A tryptophan one residue from the end of the target, a DUF433 domain-containing protein, was the landmark of this site. The starting nanobody gathered framework, CDR2 and CDR3 side chains around it and paired its CDR3 backbone with the tail that carried it. CDR2 also lay against the neighbouring helices, while CDR1 reached a patch near the target's N-terminus.

Target sequence: MIWQDRIVIDPAILAGKPVIKGTRLAVEFIIDLLAQGWSELEILRNYPGLASEDLQACLNLQSQIRWN

Starting nanobody: QVQLQESGGGLVQAGDSLRLSCAASGRSISLHVLGWFRQAPGKEREFVAASFLRSYYADSVKGRFTISRNNAKNTVYLQMNSLKPEDTAVYYCVAVRLSREVNVDNEDDYDYWGQGTQVTVSS

Co-folded model of the target and the binder:
Amino acid sequence: MIWQDRIVIDPAILAGKPVIKGTRLAVEFIIDLLAQGWSELEILRNYPGLASEDLQACLNLQSQIRWN
Amino acid sequence: QVQLQESGGGLVQAGDSLRLSCAASGRSISLHVLGWFRQAPGKEREFVAASFLRSYYADSVKGRFTISRNNAKNTVYLQMNSLKPEDTAVYYCVAVRLSREVNVDNEDDYDYWGQGTQVTVSS
């Protein structure tokens, strides 16, 4: 599971929301951009401090939820 | 270990709103799927709503109920609007730490359960 290396929880950052390590970007914010139809390339262009692996970590964490 | 305590249940009339709260203790809930199940008298428990990075709802409550969470306060909420007599039930707060895949509407996937709070909706 690749998300554990790139996603952290710190009560002092965004009230303890899961965030991408080294940033103040909430995982749920990234998931919402993807749900709105943003591509990986669009996100990386607008947040140049992110790597593709950071986005994959967000998706990997969300993929553990099953819903039909 | 997580302990869950519900509050906010009561007797209301059809059409009213009610807000349930669930306080978690023991661990941070930031990596937990949190949710609500309910059980009406003589019926099986049924899924109501769940929250993680996104929110999930049973069809019977979609558009009327809203789940939300506050990770800093270790609390999950269920805002119940346009209540109907068929919403009468004991409501249970549920949680599970995301260490494996979780099917949000499967009660067997939740490790932690509150004692329940009664919601009664009179016509």
């Amino acid at each position: 599971m690749i998300w554990q290396d790139r996603i952290v929880i710190d009560p002092a950052i965004l009230a303890g929301k899961p965030v991408i390590k080294g940033t103040r970007l909430a995982v749920e914010f990234i998931i919402d951009l993807l749900a709105q139809g943003w591509s990986e390339l669009e996100i990386l262009r607008n947040y140049p401090g992110l790597a593709s692996e950071d986005l994959q970590a967000c998706l990997n964490l969300q993929s553990q939820i099953r819903w039909n | 270990q997580v302990q869950l305590q519900e509050s906010g249940g009561g007797l209301v009339q059809a059409g009213d709103s009610l807000r349930l709260s669930c306080a978690a203790s023991g661990r941070s809930i930031s990596l937990h799927v949190l949710g609500w199940f309910r059980q009406a008298p003589g019926k099986e428990r049924e899924f109501v709503a769940a929250s993680f990075l996104r929110s999930y709802y049973a069809d019977s409550v979609k558009g009327r109920f809203t789940i939300s969470r506050n990770n800093a306060k270790n609390t999950v909420y269920l805002q119940m609007n346009s209540l109907k007599p068929e919403d009468t039930a004991v409501y249970y707060c549920v949680a599970v730490r995301l260490s494996r895949e979780v099917n949000v509407d499967n009660e067997d996937d939740y490790d932690y359960w509150g004692q329940g709070t009664q919601v009664t909706v009179s016509s």

All structures and effects on binding were computed, and none was measured. Residues are numbered sequentially along each chain, without an antibody numbering scheme. Each round edited the template, meaning the best design up to that point.

## Round 1: F52S

F52S probably left the binder holding the target far less tightly, according to the prediction. Phe52 in CDR2 had rested against the target's Leu61 and Ile65, and with serine there the complex could not be modelled with confidence. A small polar side chain presumably could not cover this hydrophobic pair.

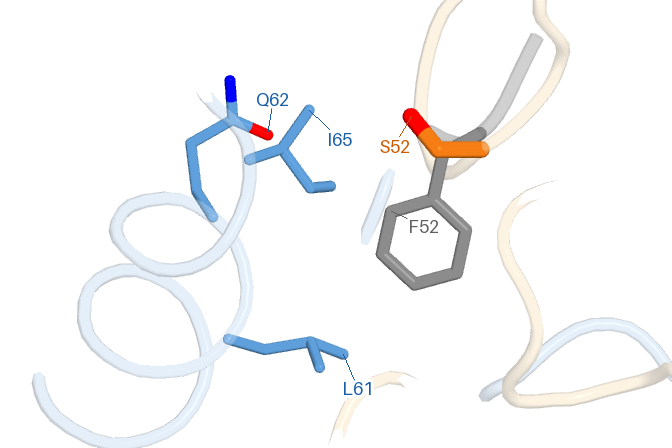
F52S beside target Leu61, Gln62 and Ile65, with the old side chain in gray, the new one in orange and target residues in blue. Dashes in these pictures mark polar contacts in a single prediction; some don't hold up in repeat predictions, and the text doesn't count them.

## Round 2: S30P, V33G and F52I

The S30P, V33G and F52I mutant looked like a large step backward in predicted binding. In CDR1, Pro30 still touched target Ile9 but lost the hydrogen bond that serine had made to the backbone of target Gly16. Gly33 gave up a marginal contact with target Ile65, and Ile52 reached that same residue but no longer Leu61. New contacts, including a hydrogen bond from binder Asn71 to Gly16, did not compensate. No one edit could be blamed.

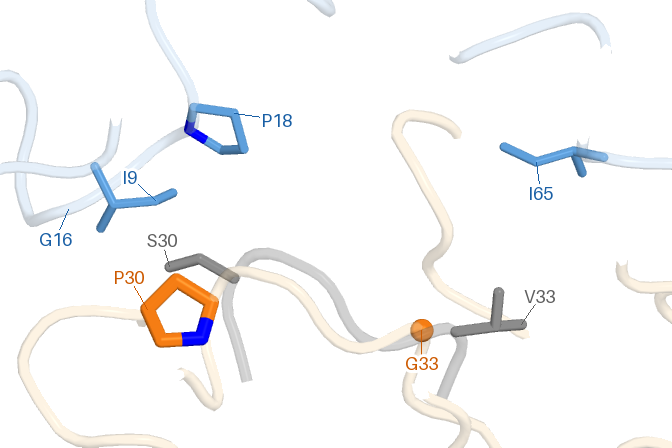
S30P and V33G with target Ile9, Gly16, Pro18 and Ile65.

## Round 3: L53M, Y56F and E101D

The computed effect of L53M, Y56F and E101D on binding, judged against the template, was a large reduction. Binder Leu53 had nestled among target Val27, Glu28, Leu61 and Gln62, Tyr56 had hydrogen-bonded to target Gln62, and Glu101 had formed a salt bridge with target Arg66. The variant had no reliable placement, so the reshaped hydrophobic side chain, the missing hydroxyl and the shorter acid all remained suspects.

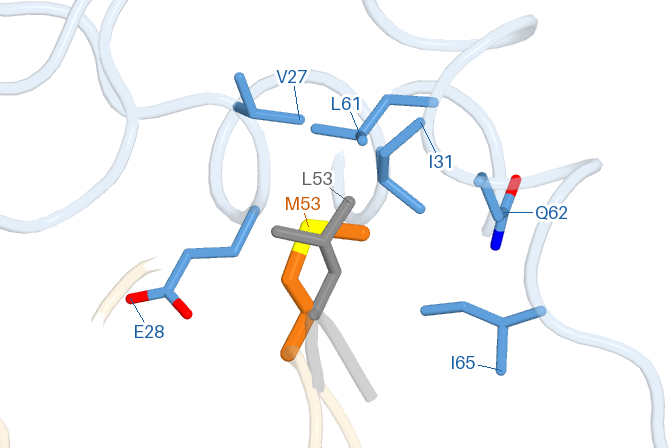
L53M among target Val27, Glu28, Ile31, Leu61, Gln62 and Ile65.

## Round 4: V33F, L98N and V104E

If V33F, L98N and V104E were made, binding would be expected to suffer badly. In the template, Val33 had grazed target Ile65, Leu98 had met target Leu61 and Gln64, and Val104 had leaned on target Trp67. No dependable complex emerged. Crowding at position 33 was a plausible cause, as was putting polar groups where CDR3 had offered hydrophobic ones.

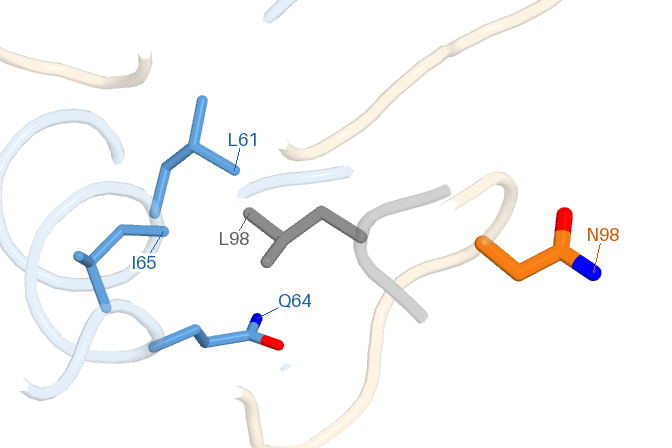
L98N, with the variant laid onto the template's pose, near target Leu61, Gln64 and Ile65.

## Round 5: L31F

L31F was predicted to leave the binder attached less tightly. Leu31 in CDR1 had touched the target's Trp3 and Ile9. Phenylalanine kept both and reached target Ile7 and Pro18 as well, while binder Glu101 gained a backbone hydrogen bond to target Gln64. These added contacts did not explain the decline, and the starting design remained the template.

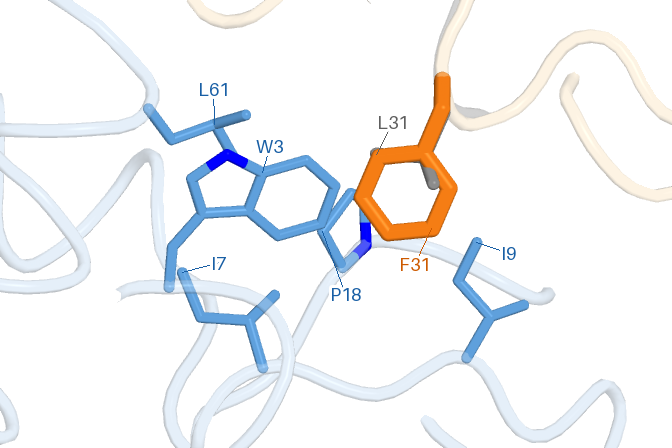
L31F with target Trp3, Ile7, Ile9, Pro18 and Leu61.

## Round 6: L98I

The L98I mutant looked like an improvement in modelled binding. This CDR3 residue kept its contact with target Gln64 and let go of Leu61, while binder Val104 newly settled against target Ile65. Isoleucine has the size and hydrophobic character of leucine but branches closer to the backbone, which may have seated the loop better along the target's tail. L98I was carried forward into the template.

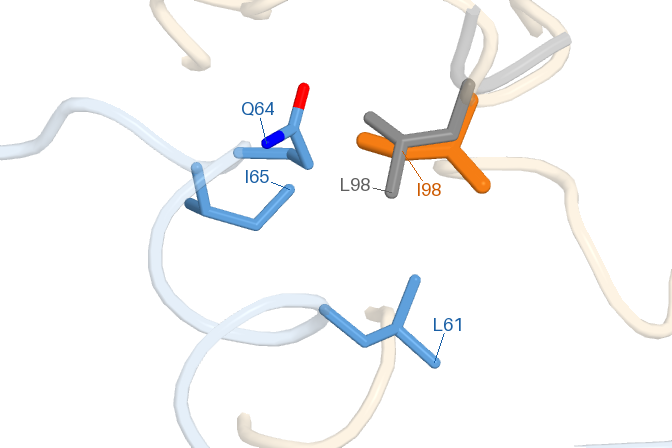
L98I beside target Leu61, Gln64 and Ile65.

## Round 7: V102Y

Against the new template, the predicted effect of V102Y was a reduction in binding. Val102 in CDR3 had made backbone-to-backbone hydrogen bonds with target Gln64 and Arg66. Tyrosine preserved them and added contact with target Ile65, but binder Val104 lost its hold on Ile65 and binder Glu101 its salt bridge to Arg66. Accommodating the ring seemed to disturb its neighbours.

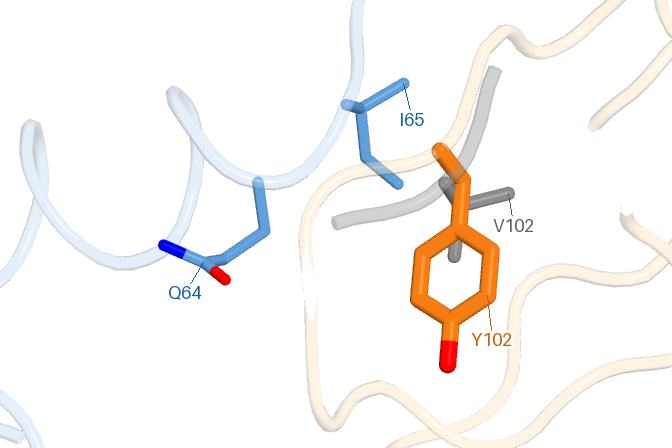
V102Y beside target Gln64 and Ile65.

## Round 8: F52W

With F52W in place, binding was expected to be severely compromised. Tryptophan covered target Leu61 and Ile65 as phenylalanine had, and added a hydrogen bond to the Leu61 backbone. Next door, however, binder Leu53 parted from target Glu28 and binder Arg54 from target Gln62. Taken with the serine result, this suggested a space closely fitted to phenylalanine.

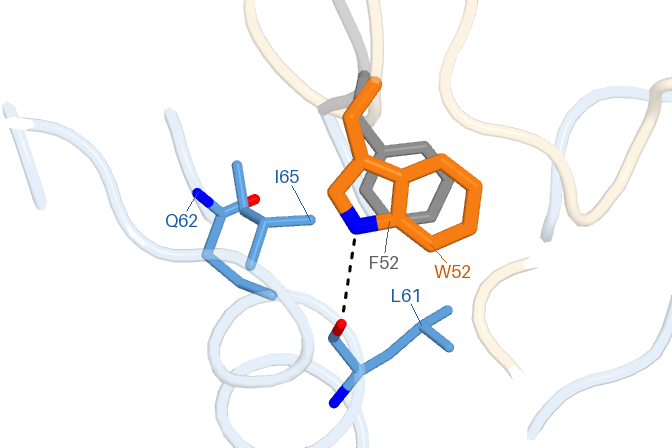
F52W with target Leu61, Gln62 and Ile65.

## Round 9: Y56W

Y56W left the binder with a much weaker predicted grip. Tyr56 in CDR2 had both lain against target Ile65 and Trp67 and hydrogen-bonded to Gln62. Tryptophan kept the packing but not the bond, and binder Arg54 lost touch with target Ile31 and Gln62. A larger ring was apparently no substitute for a well-placed hydroxyl.

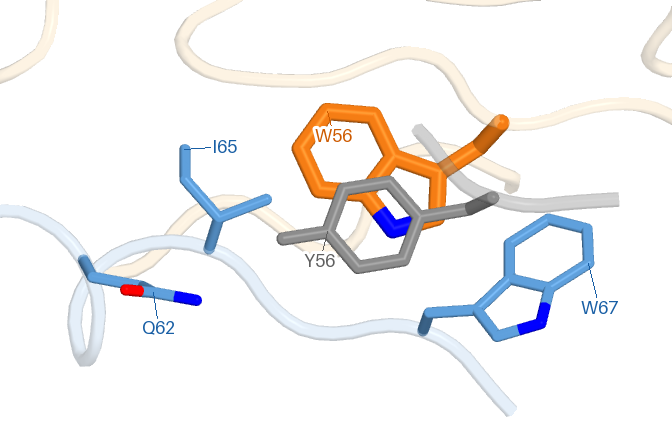
Y56W with target Gln62, Ile65 and Trp67.

## Round 10: Y56N

In the model, the Y56N mutant looked like a major setback. Asparagine retained contact with target Trp67 but reached neither Gln62 nor Ile65, and the binder's framework Phe47 came away from Trp67. A new hydrogen bond between binder Asp105 and target Asn68 did not make up for this. The position seemed to need tyrosine's length and ring along with its polarity.

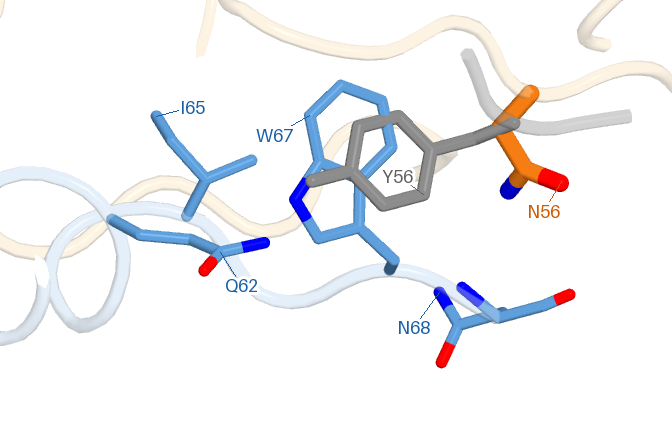
Y56N with target Gln62, Ile65, Trp67 and Asn68.

## Round 11: I98F

The effect of I98F, judged against the template, was a steep fall in computed binding. Ile98 had sat against target Gln64, whereas the phenylalanine variant could not be placed with any certainty. A rigid ring may have been too bulky for a spot that had accepted leucine and isoleucine.

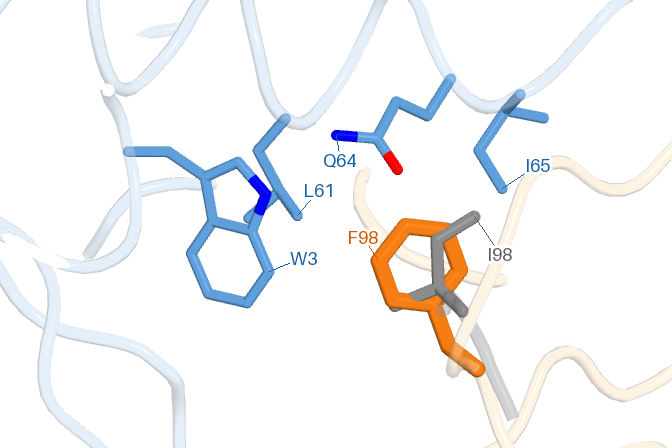
I98F near target Trp3, Leu61, Gln64 and Ile65.

## Round 12: R54Q, Y57F and N103Y

If R54Q, Y57F and N103Y were made, binding would be expected to weaken. In CDR2, Gln54 stayed on target Ile31 and replaced arginine's packing against Gln62 with a hydrogen bond, while Phe57 only brushed target Trp67, as tyrosine had. In CDR3, Tyr103 kept the contact with target Arg66. Binder Val104 slipped off target Ile65, but otherwise the contacts offered little explanation.

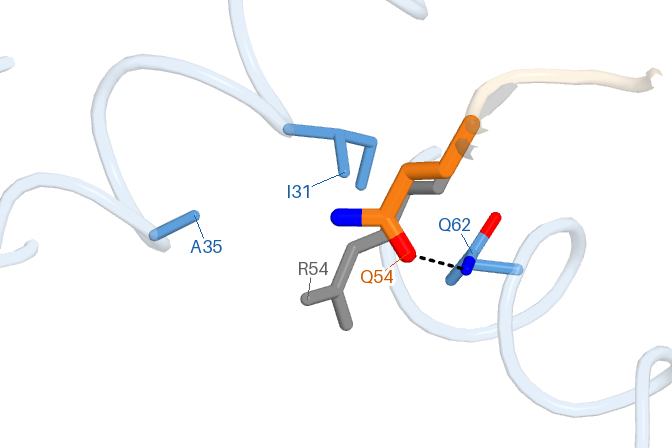
R54Q beside target Ile31, Ala35 and Gln62.

## Round 13: Y57H, N103D and V104L

Y57H, N103D and V104L together were predicted to leave the binder holding on more tightly. His57 remained at the fringe of target Trp67, and Asp103 stayed against target Arg66. Leu104 kept valine's contacts with target Ile65 and Trp67 and its backbone bond to Arg66. Elsewhere, binder Glu101 gained a backbone hydrogen bond to target Gln64, and binder Arg54 left target Gln62.

Leucine may have filled the hydrophobic surface more fully, and a negative charge may have suited the nearby arginine, although Asp103 formed no salt bridge. The credit could not be divided, and all three edits joined L98I in the template.

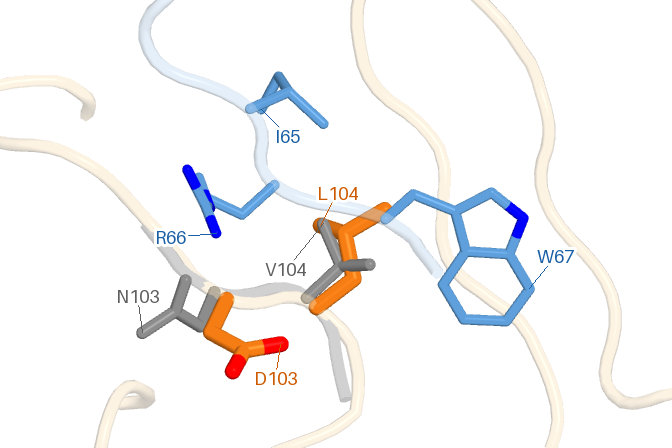
V104L and N103D along target Ile65, Arg66 and Trp67.

## Round 14: I98Y

The I98Y mutant looked like a long step backward in computed binding. Where isoleucine had touched only target Gln64, tyrosine also reached Trp3 and Leu61, while binder Leu53 lost contact with target Glu28. As with phenylalanine, the likely trouble was bulk, which could have shifted the binder on the target even as it added contacts.

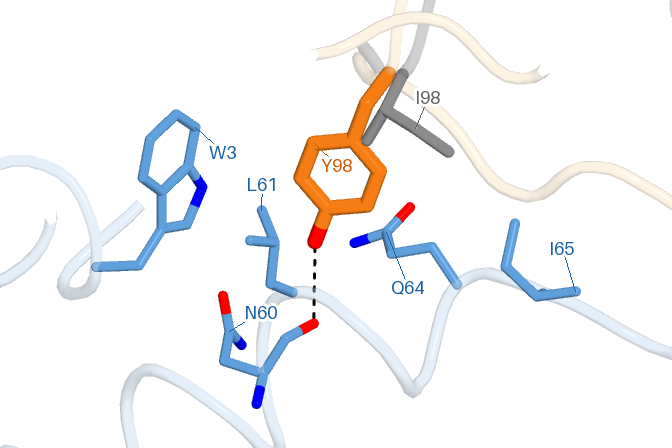
I98Y among target Trp3, Asn60, Leu61, Gln64 and Ile65.

## Round 15: V102W

Relative to the template, the modelled effect of V102W was a large loss of binding. The backbone bonds to target Gln64 and Arg66 survived, but the indole found no packing partner on the target. Binder Tyr56 lost target Ile65 and binder Glu101 its backbone bond to Gln64, though binder Asp103 gained a salt bridge to Arg66. Like tyrosine, tryptophan appeared too large for a position that worked through its backbone.

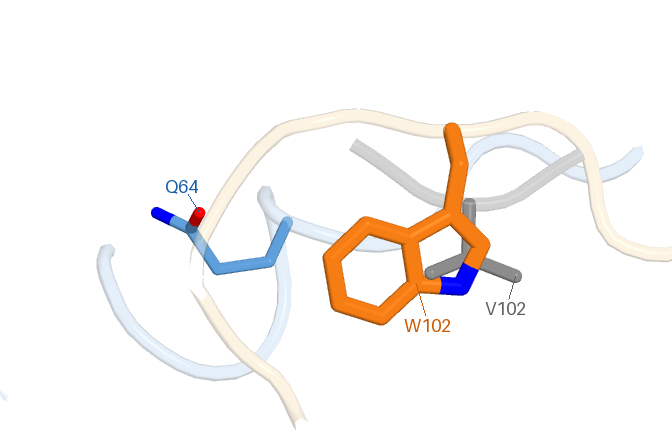
V102W beside target Gln64.

## Round 16: S30V, R100Y and L104E

With S30V, R100Y and L104E in place, binding was predicted to be badly impaired. Binder Ser30 had hydrogen-bonded to target Gly16, Arg100 had only skimmed target Gln64, and Leu104 had covered target Ile65 and Trp67. No trustworthy arrangement was found for the variant. Both designs with glutamate at 104 ended this way, which suggested that a charge was unwelcome there, but each carried other edits.

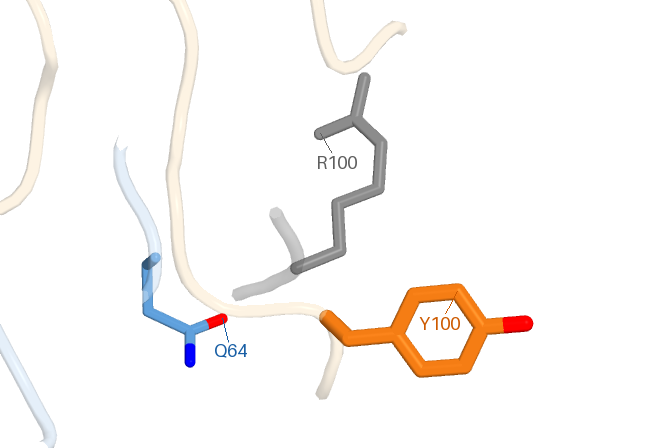
R100Y, with the variant laid onto the template's pose, near target Gln64.

## Round 17: S30D, R100S and E101D

S30D, R100S and E101D left the binder with a far looser predicted hold. Asp30 stayed on target Ile9 but lost the bond to Gly16. Ser100 gained a backbone hydrogen bond to target Gln64, while the shorter Asp101 kept the salt bridge to target Arg66 and lost both its packing and its backbone bond with Gln64. The losses at either 30 or 101 could have been responsible, and the template stayed unchanged.

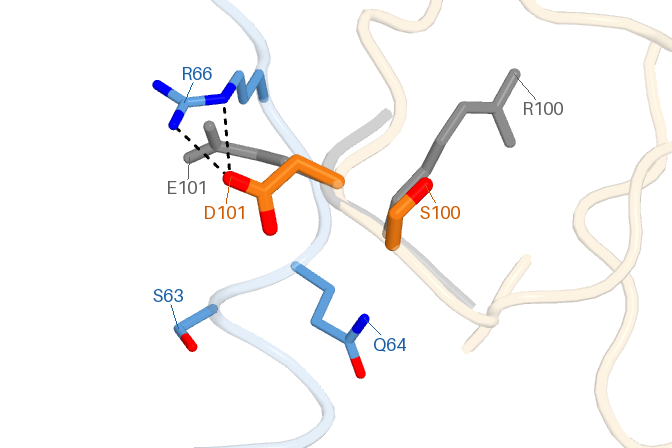
E101D and R100S with target Ser63, Gln64 and Arg66.

## The resulting design

The best design came from round 13 and carried Y57H, L98I, N103D and V104L. It was predicted to bind far better than the start, and its interface was modelled with confidence.

Final sequence: QVQLQESGGGLVQAGDSLRLSCAASGRSISLHVLGWFRQAPGKEREFVAASFLRSYHADSVKGRFTISRNNAKNTVYLQMNSLKPEDTAVYYCVAVRISREVDLDNEDDYDYWGQGTQVTVSS

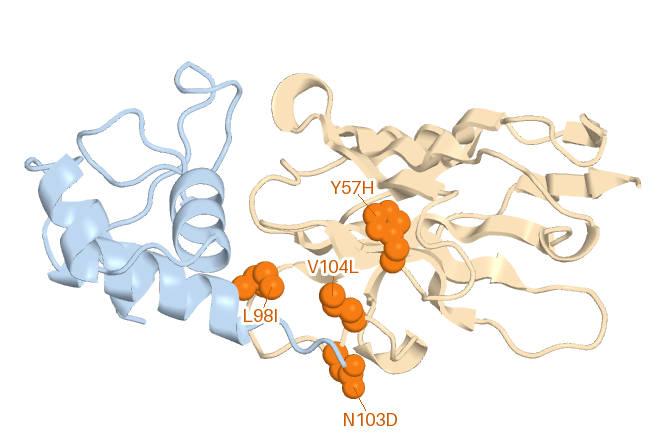
The whole final complex, with the target in pale blue, the binder in pale orange and the side chains that differ from the start as orange spheres.

## What this target wanted

The predictions favored a CDR3 running along the target's tail, with the backbones of binder residues 102 and 104 bonded to target Arg66, and that of 102 also to Gln64. Valine was preferred to large aromatics at 102, and isoleucine to leucine or aromatics at 98. The best design had Glu101 and Asp103 beside target Arg66, and Leu104 against target Ile65 and Trp67, although those positions, like the peripheral 57, were only ever edited in combination.

In CDR2, the predictions favored Phe52 over target Leu61 and Ile65, and Tyr56 spanning target Gln62, Ile65 and Trp67. Both larger and smaller replacements were very costly at each. Binder Leu53 on the helices and Phe47 on Trp67 completed that surface. In CDR1, leucine was preferred to phenylalanine at 31, and Ser30 seemed worth keeping for its bond to target Gly16, on the evidence of combined edits alone.

The clearest things to avoid were aromatic bulk at binder positions 98 and 102 and resizing 52 or 56. Glutamate at 104 and aspartate at 101 were suspect on weaker evidence. Larger rings often touched more of the target yet lowered predicted binding, while the predicted gains came from modest edits that left the backbone pairing intact.